The target is an exosome protein from the archaeon Thermofilum, possibly just one domain of it. The binding site spans a helical face, a neighbouring loop and adjoining strands, and the binder is a nanobody of 119 residues.

Target sequence: MELPGLKEPVRIELSCHVHATEDEQKVLRALWNVLPEHMRESGRVSVTSFKARGYYGNPILIITASVSGPEAKEVLEHLFEKLSSEDRKYLSATLNARLQGGKLYLRLNKQKAYAGVIGLSEGDDVIRVVVSFKRK

Starting nanobody: QVQLVESGGGLVQAGGSLRLSCAASGSISLVLRMGWYRQAPGKQRELVAAINSLGSTNYADSVKGRFTISRDNAKNTVYLQMNSLKPGDTAVYYCNLRKVVGGGRADYWGQGTQVTVSS

Computed backbone of the complex, before any changes:
């Protein structure tokens, strides 16, 4: 299913919080499992980590992976292909709420991603996905 | 900082076997892959085998079927089992670890271990 009104994606950014009680390597695995296999070892994925503080001053590590150019479309197509039929229906029904400012916002289940399964989630402890689209 | 210490190199006759080990210590988190490279005199360093954080392996064509990479996550150690060794496998073998840092990806290298295969 093509998403109505979407232009060609030019960038996709994945990010995930690592809370102080979590294994950083397991969270990296969850994030990496979201990417197509052939991209995981390539230099086409820009990856970085950043230390931040949560609301109570607690340490949080943020891992960000991003892909620009034609590979962004491939990642987005991969995500849609791997979603269950139920998730695709839910995404279609909620699409307008996820489109803002020329970007598509998705949240993926962190625990499922660790197990290699791509699924939507609406919780706070998720993999955040931001897709930017070509303007004009 | 990451420190990598290789061991298990040495002199072996053609057809023989060696097992290399690489123990990682220091800031061991956000590891993307670990692997082995080798460099023979007068040649460029080349990838031999790698294993990523998900357990997928990659081998140079020249070692497929003869070498096996494995990892012990509890010990932060990677191994290279080298079977059916040939004189052309003679090289210094370097352990490599690639991880995520604030500036992107960082690679760390061991000091190397000599493998010499005599005919």
């Amino acid at each position: 299913m093509e998403l109505p009104g979407l232009k060609e994606p030019v960038r996709i950014e994945l990010s995930c919080h690592v809370h102080a009680t979590e294994d950083e390597q397991k969270v990296l695995r969850a994030l990496w499992n979201v990417l197509p296999e052939h991209m995981r070892e390539s230099g086409r994925v820009s990856v970085t980590s950043f230390k931040a503080r949560g609301y109570y001053g607690n340490p949080i590590l943020i891992i960000t992976a991003s892909v620009s150019g034609p590979e962004a479309k491939e990642v987005l197509e991969h995500l849609f292909e791997k979603l269950s039929s139920e998730d695709r229906k839910y995404l279609s029904a909620t699409l307008n709420a996820r489109l803002q400012g020329g970007k598509l916002y998705l949240r993926l289940n962190k625990q499922k991603a660790y197990a290699g399964v791509i699924g939507l989630s609406e919780g706070d402890d998720v993999i955040r996905v931001v897709v930017s689209f070509k303007r004009k | 900082q990451v420190q990598l210490v290789e061991s298990g190199g040495g002199l072996v006759q053609a057809g023989g076997s060696l097992r290399l080990s690489c123990a990682a210590s220091g800031s061991i988190s956000l590891v993307l892959r670990m692997g082995w490279y080798r460099q023979a005199p007068g040649k460029q360093r080349e990838l031999v085998a790698a294993i990523n954080s998900l357990g997928s392996t990659n081998y140079a064509d020249s070692v497929k079927g003869r070498f096996t990479i494995s990892r012990d996550n509890a010990k932060n150690t990677v191994y290279l089992q080298m079977n059916s060794l040939k004189p052309g496998d003679t090289a210094v073998y370097y352990c490599n670890l690639r991880k995520v840092v604030g500036g992107g990806r960082a690679d760390y290298w061991g000091q190397g271990t000599q493998v010499t295969v005599s005919s």

Both chains are numbered sequentially, with no antibody numbering scheme. All structures and outcomes here are computed, not measured, and real binding may differ. Substitutions are always in the binder, and each mutant is compared with the reference, the best design up to that point.

What happens with L32→V and R33→H? In CDR1, L32 rests against target L28 and W32, while R33 only grazes target E41.

Prediction: The effect is strongly negative, and the mutant has no reliable docked position. Valine may be too short to reach the hydrophobic patch on the helix, though the loss of arginine could also matter.

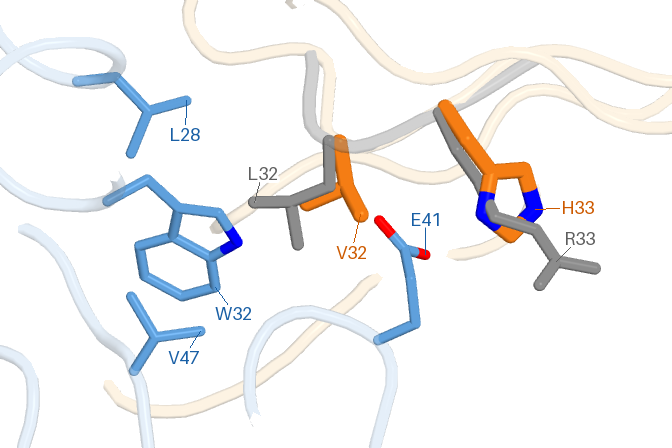
L32→V and R33→H overlaid on the reference pose near target L28, W32, E41 and V47, with old side chains gray, new ones orange and target residues blue. Throughout, dashed lines are the polar contacts of just the one model drawn; the description keeps to bonds found in a majority of the models.

How do L30→R and R105→Q fare? L30 in CDR1 nestles among target E24, L28, L61 and I63, and its backbone hydrogen-bonds to Q25. R105 in CDR3 lies on target V47 and bonds to the backbone of S42 and V45.

Prediction: The pair is highly deleterious, leaving the binding mode uncertain. Forcing a charge into the largely hydrophobic niche of L30 is a plausible cause, but neither substitution is tested alone.

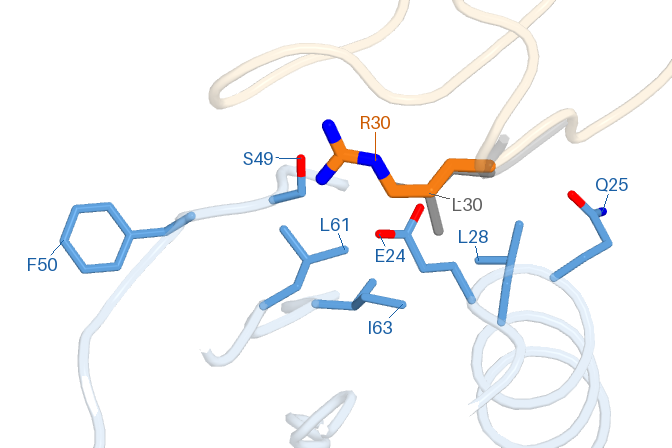
L30→R overlaid on the reference pose, with target E24, Q25, L28, L61 and I63.

What about L54→H, V100→L and V101→H together? L54 in CDR2 leans on target R29, N33 and R40. In CDR3, V100 covers target V47, T48 and S49, and V101 makes backbone hydrogen bonds with T48 and S49.

Prediction: The modelled interaction gets much weaker, and no convincing complex forms. Larger side chains may crowd the strand, or histidine may be a poor stand-in for L54; the effects cannot be separated.

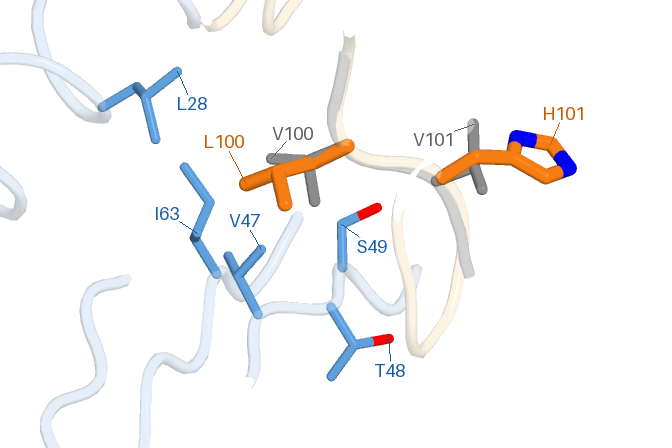
V100→L and V101→H overlaid on the reference pose, beside target V47, T48 and S49.

What does G102→S do? This CDR3 glycine hydrogen-bonds through its backbone to target T48.

Prediction: It is beneficial, and the mutant becomes the reference. Serine keeps the same bond, so the contacts do not explain the gain. It may make the glycine-rich loop less floppy.

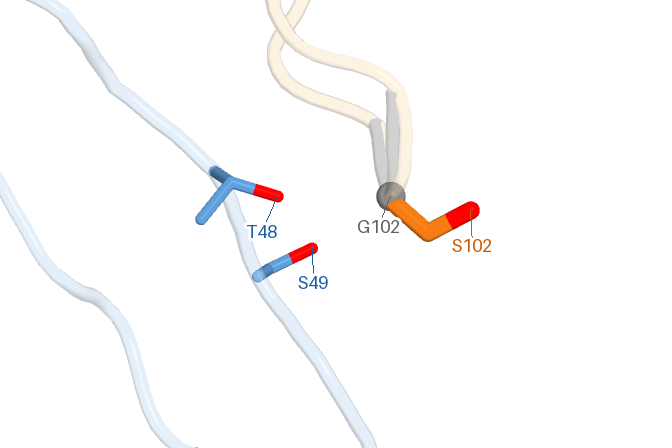
G102→S beside target T48 and S49.

How does the binder respond to L54→K with V101→N? L54 now touches target R29, and the V101 backbone bonds to target T48.

Prediction: The mutant is expected to bind far more weakly, with no dependable pose. Lysine would bring a positive charge close to target R29 and R40, a likely source of repulsion, although the asparagine may contribute.

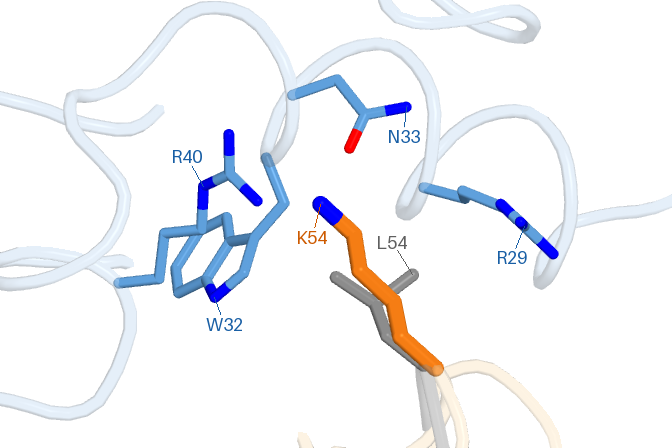
L54→K overlaid on the reference pose, among target R29, W32, N33 and R40.

What comes of I28→V and N52→Y? I28 in CDR1 has no lasting contact with the target, while N52 in CDR2 touches and hydrogen-bonds to target E41.

Prediction: The effect is positive, and both are carried forward. V28 still makes no steady contact, and Y52 lies against E41 without the hydrogen bond. Binder S53 now bonds to E41, and L54 reaches target W32. The ring may settle CDR2 into a better fit, though its share of the gain is not isolated.

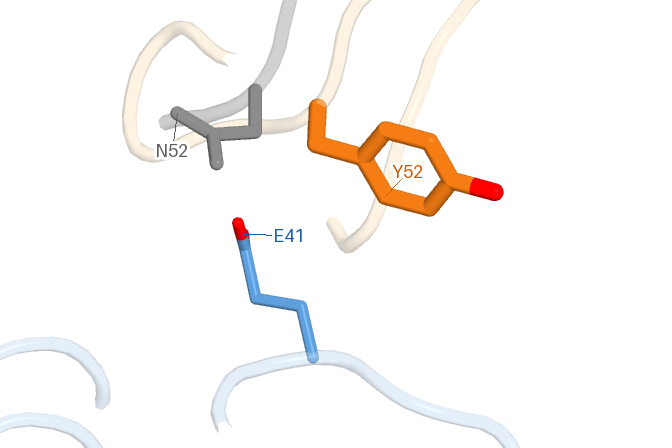
N52→Y next to target E41.

What is the effect of G104→L? This CDR3 glycine only brushes target V47 and T48.

Prediction: It hurts badly, and the nanobody can no longer be placed with confidence. The loop may need the flexibility or small size of glycine to lie along the strand.

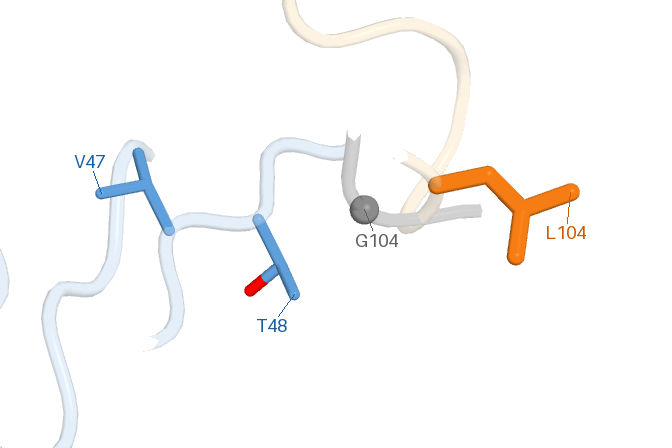
G104→L near target V47 and T48.

What follows from S53→V? S53 in CDR2 hydrogen-bonds to target E41 through both its side chain and its backbone.

Prediction: The modelled interaction gets stronger, making this the new reference. V53 gives up those bonds and sits against target L28, R29 and W32. Binder L32 gains contact with target L28 as L30 loses it, L54 trades target E41 for N33, and S56 takes up a bond to E41. Covering the hydrophobic patch seems worth more than serine's polar contacts.

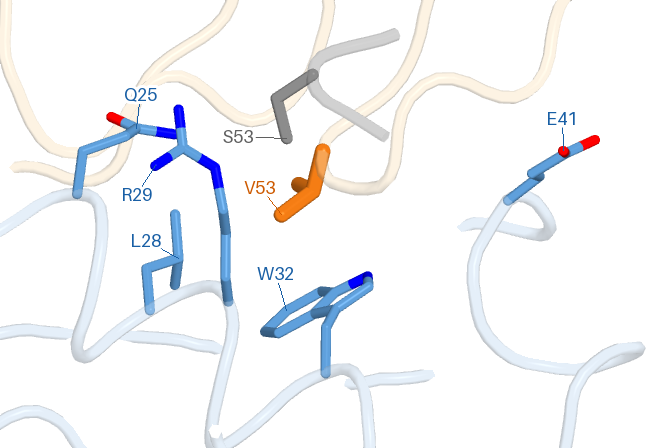
S53→V with target Q25, L28, R29, W32 and E41.

Where does V101→I lead? In the current reference, V101 makes only glancing contact with target T48 and S49.

Prediction: The substitution is neutral and is not kept. I101 bonds to T48 and S49 through its backbone, which needs no particular side chain, so the extra carbon probably adds little.

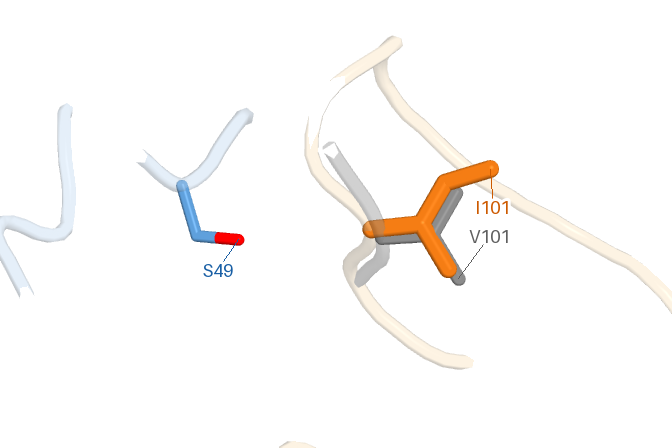
V101→I beside target S49.

What happens with S56→H? S56 in CDR2 hydrogen-bonds to target E41.

Prediction: Expected binding is about the same, and serine stays. Histidine only skims E41, while binder L30 regains target L28 and V53 loses target R29. The serine's bond appears dispensable, or the shifts offset its loss.

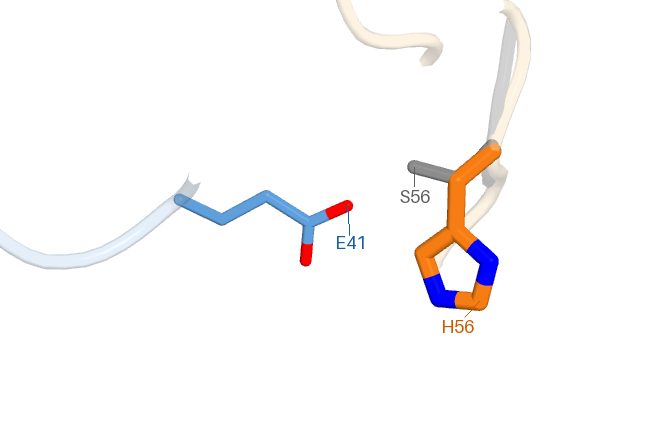
S56→H next to target E41.

How does Y52→F compare? The tyrosine lies against target E41.

Prediction: There is no appreciable change, so the reference stands. Phenylalanine makes the same contact, suggesting that the hydroxyl contributes little.

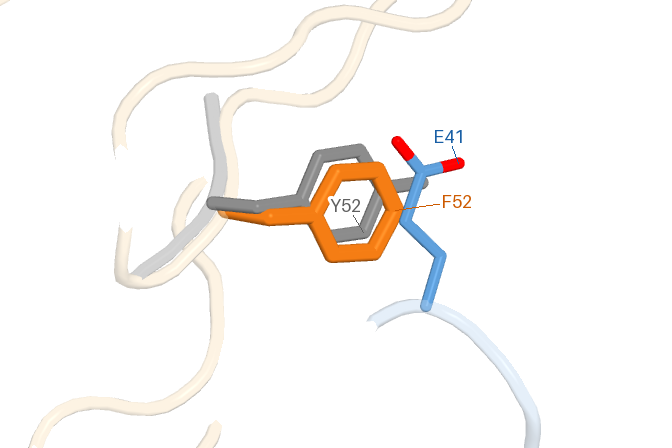
Y52→F next to target E41.

What do S29→K, V53→E and L54→T do together? S29 in CDR1 touches and hydrogen-bonds to target E24. V53 contacts target L28, R29 and W32, and L54 spans target R29, W32, N33 and R40.

Prediction: The combined effect is strongly negative. K29 forms a salt bridge with target E24, and E53 forms one with target R29. However, E53 loses target L28 and W32, and T54 hardly reaches the target. Exposed salt bridges probably cannot repay the lost hydrophobic packing.

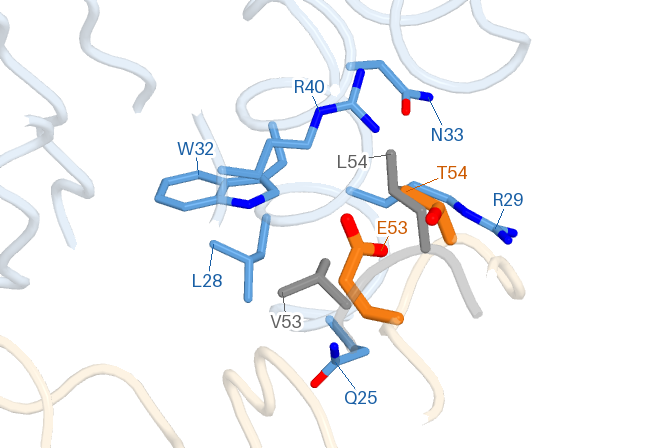
V53→E and L54→T with target L28, R29, W32, N33 and R40.

What about V101→Q? The valine, as before, just grazes target T48 and S49.

Prediction: The mutant should bind about as well as the reference and is set aside. Q101 makes the same backbone bonds as isoleucine, while binder L30 picks up target L28 and R105 bonds to the backbone of target S42. A polar and a nonpolar replacement faring alike suggests that this position works mainly through its backbone.

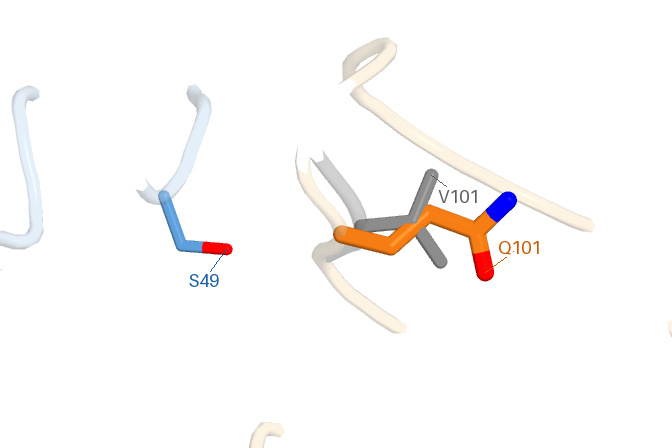
V101→Q beside target S49.

How does L54→Q fare? The leucine rests on target R29, W32, N33 and R40.

Prediction: It is deleterious. Q54 keeps only W32 and R40, and binder S56 loses its bond to target E41. Binder S29 and V100 also lose some packing, though L30 and V100 gain target L28. Leucine probably suits the tryptophan ring and arginine stems better than a polar amide does, which fits the poor results of the mutants carrying histidine, lysine or threonine here.

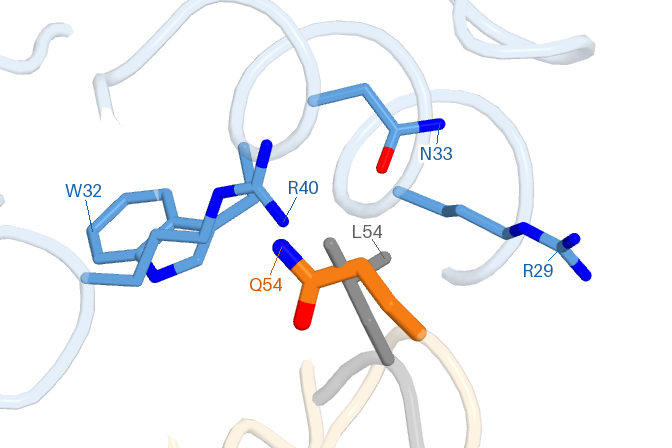
L54→Q among target R29, W32, N33 and R40.

What results from S29→T, N58→P and R105→T? S29 touches and bonds to target E24, and N58 in CDR2 has no stable contact. R105 by now only skirts target G43, V45 and V47.

Prediction: The mutant is expected to bind more tightly, and all three are kept. T29 preserves the bond to E24, P58 lightly touches target E41, T105 grazes target V47, and binder L30 regains target L28. These modest changes do not clearly explain the gain, and no single substitution can be credited.

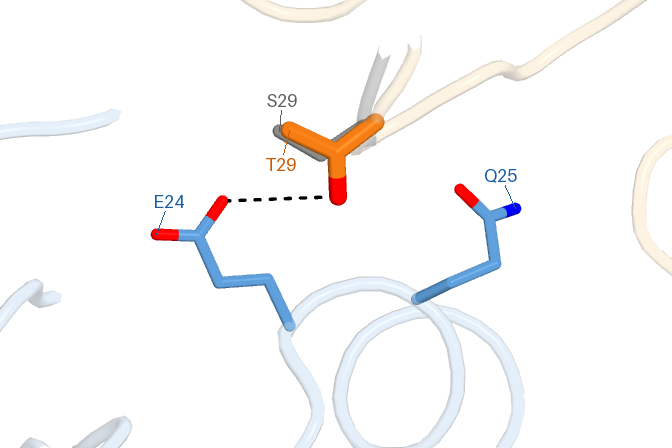
S29→T beside target E24 and Q25.

What does G104→D do? The glycine backbone now hydrogen-bonds to target T48.

Prediction: It is expected to hurt, and glycine stays. D104 loses that bond and scarcely meets target V47 and T48, while binder L30 loses target L28. New bonds from binder V101 and G103 to target S49, and from T105 to the target V47 backbone, do not compensate. As with leucine, a side chain here probably disturbs how the loop lies.

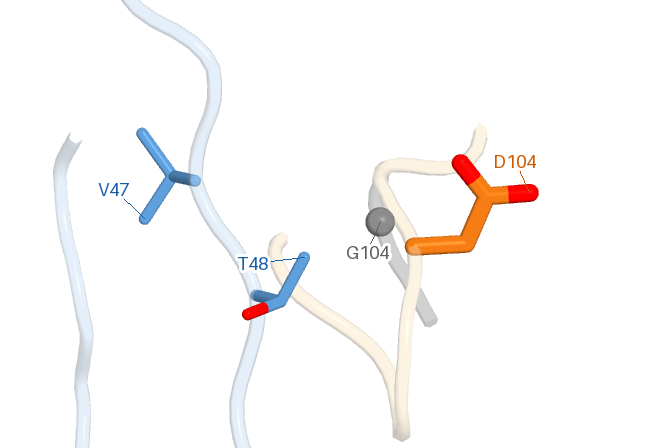
G104→D near target V47 and T48.

The best design overall carries I28→V, S29→T, N52→Y, S53→V, N58→P, G102→S and R105→T. It is predicted to bind much more tightly than the starting nanobody, with a confidently modelled interface.

Final nanobody: QVQLVESGGGLVQAGGSLRLSCAASGSVTLVLRMGWYRQAPGKQRELVAAIYVLGSTPYADSVKGRFTISRDNAKNTVYLQMNSLKPGDTAVYYCNLRKVVSGGTADYWGQGTQVTVSS

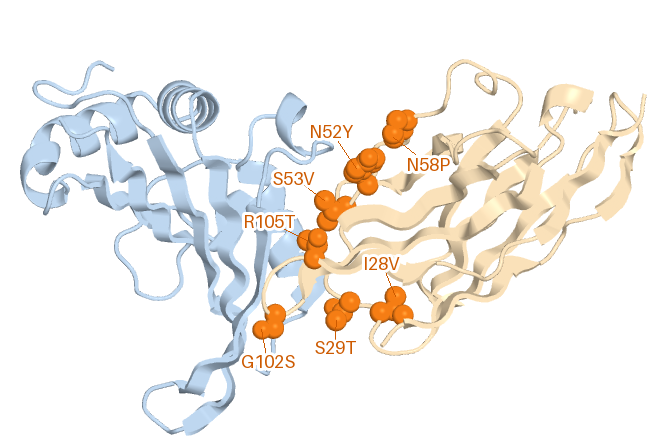
The final complex, with the target pale blue, the binder pale orange and side chains that differ from the start as orange spheres.

What does this target want from a binder? The predictions favor aliphatic side chains over its helical face: binder L32 and V53 on target L28 and W32, L54 between target W32 and the nearby arginines, and L30 reaching target L61 and I63. The case is clearest at 53 and 54, since 30 and 32 are changed only in combination. At the rim, serine or threonine at binder 29 bonds to target E24, and either tyrosine or phenylalanine at 52 sits against target E41.

Along the target strand from V47 to S49, the predictions favor a CDR3 that packs with V100 and bonds through its backbone, with serine at 102 and glycine at 104. Binder positions 56 and 101 allow some variety, and 105 need not be arginine. They disfavor leucine or aspartate at 104, polar replacements for L54, and giving up hydrophobic contact for surface salt bridges.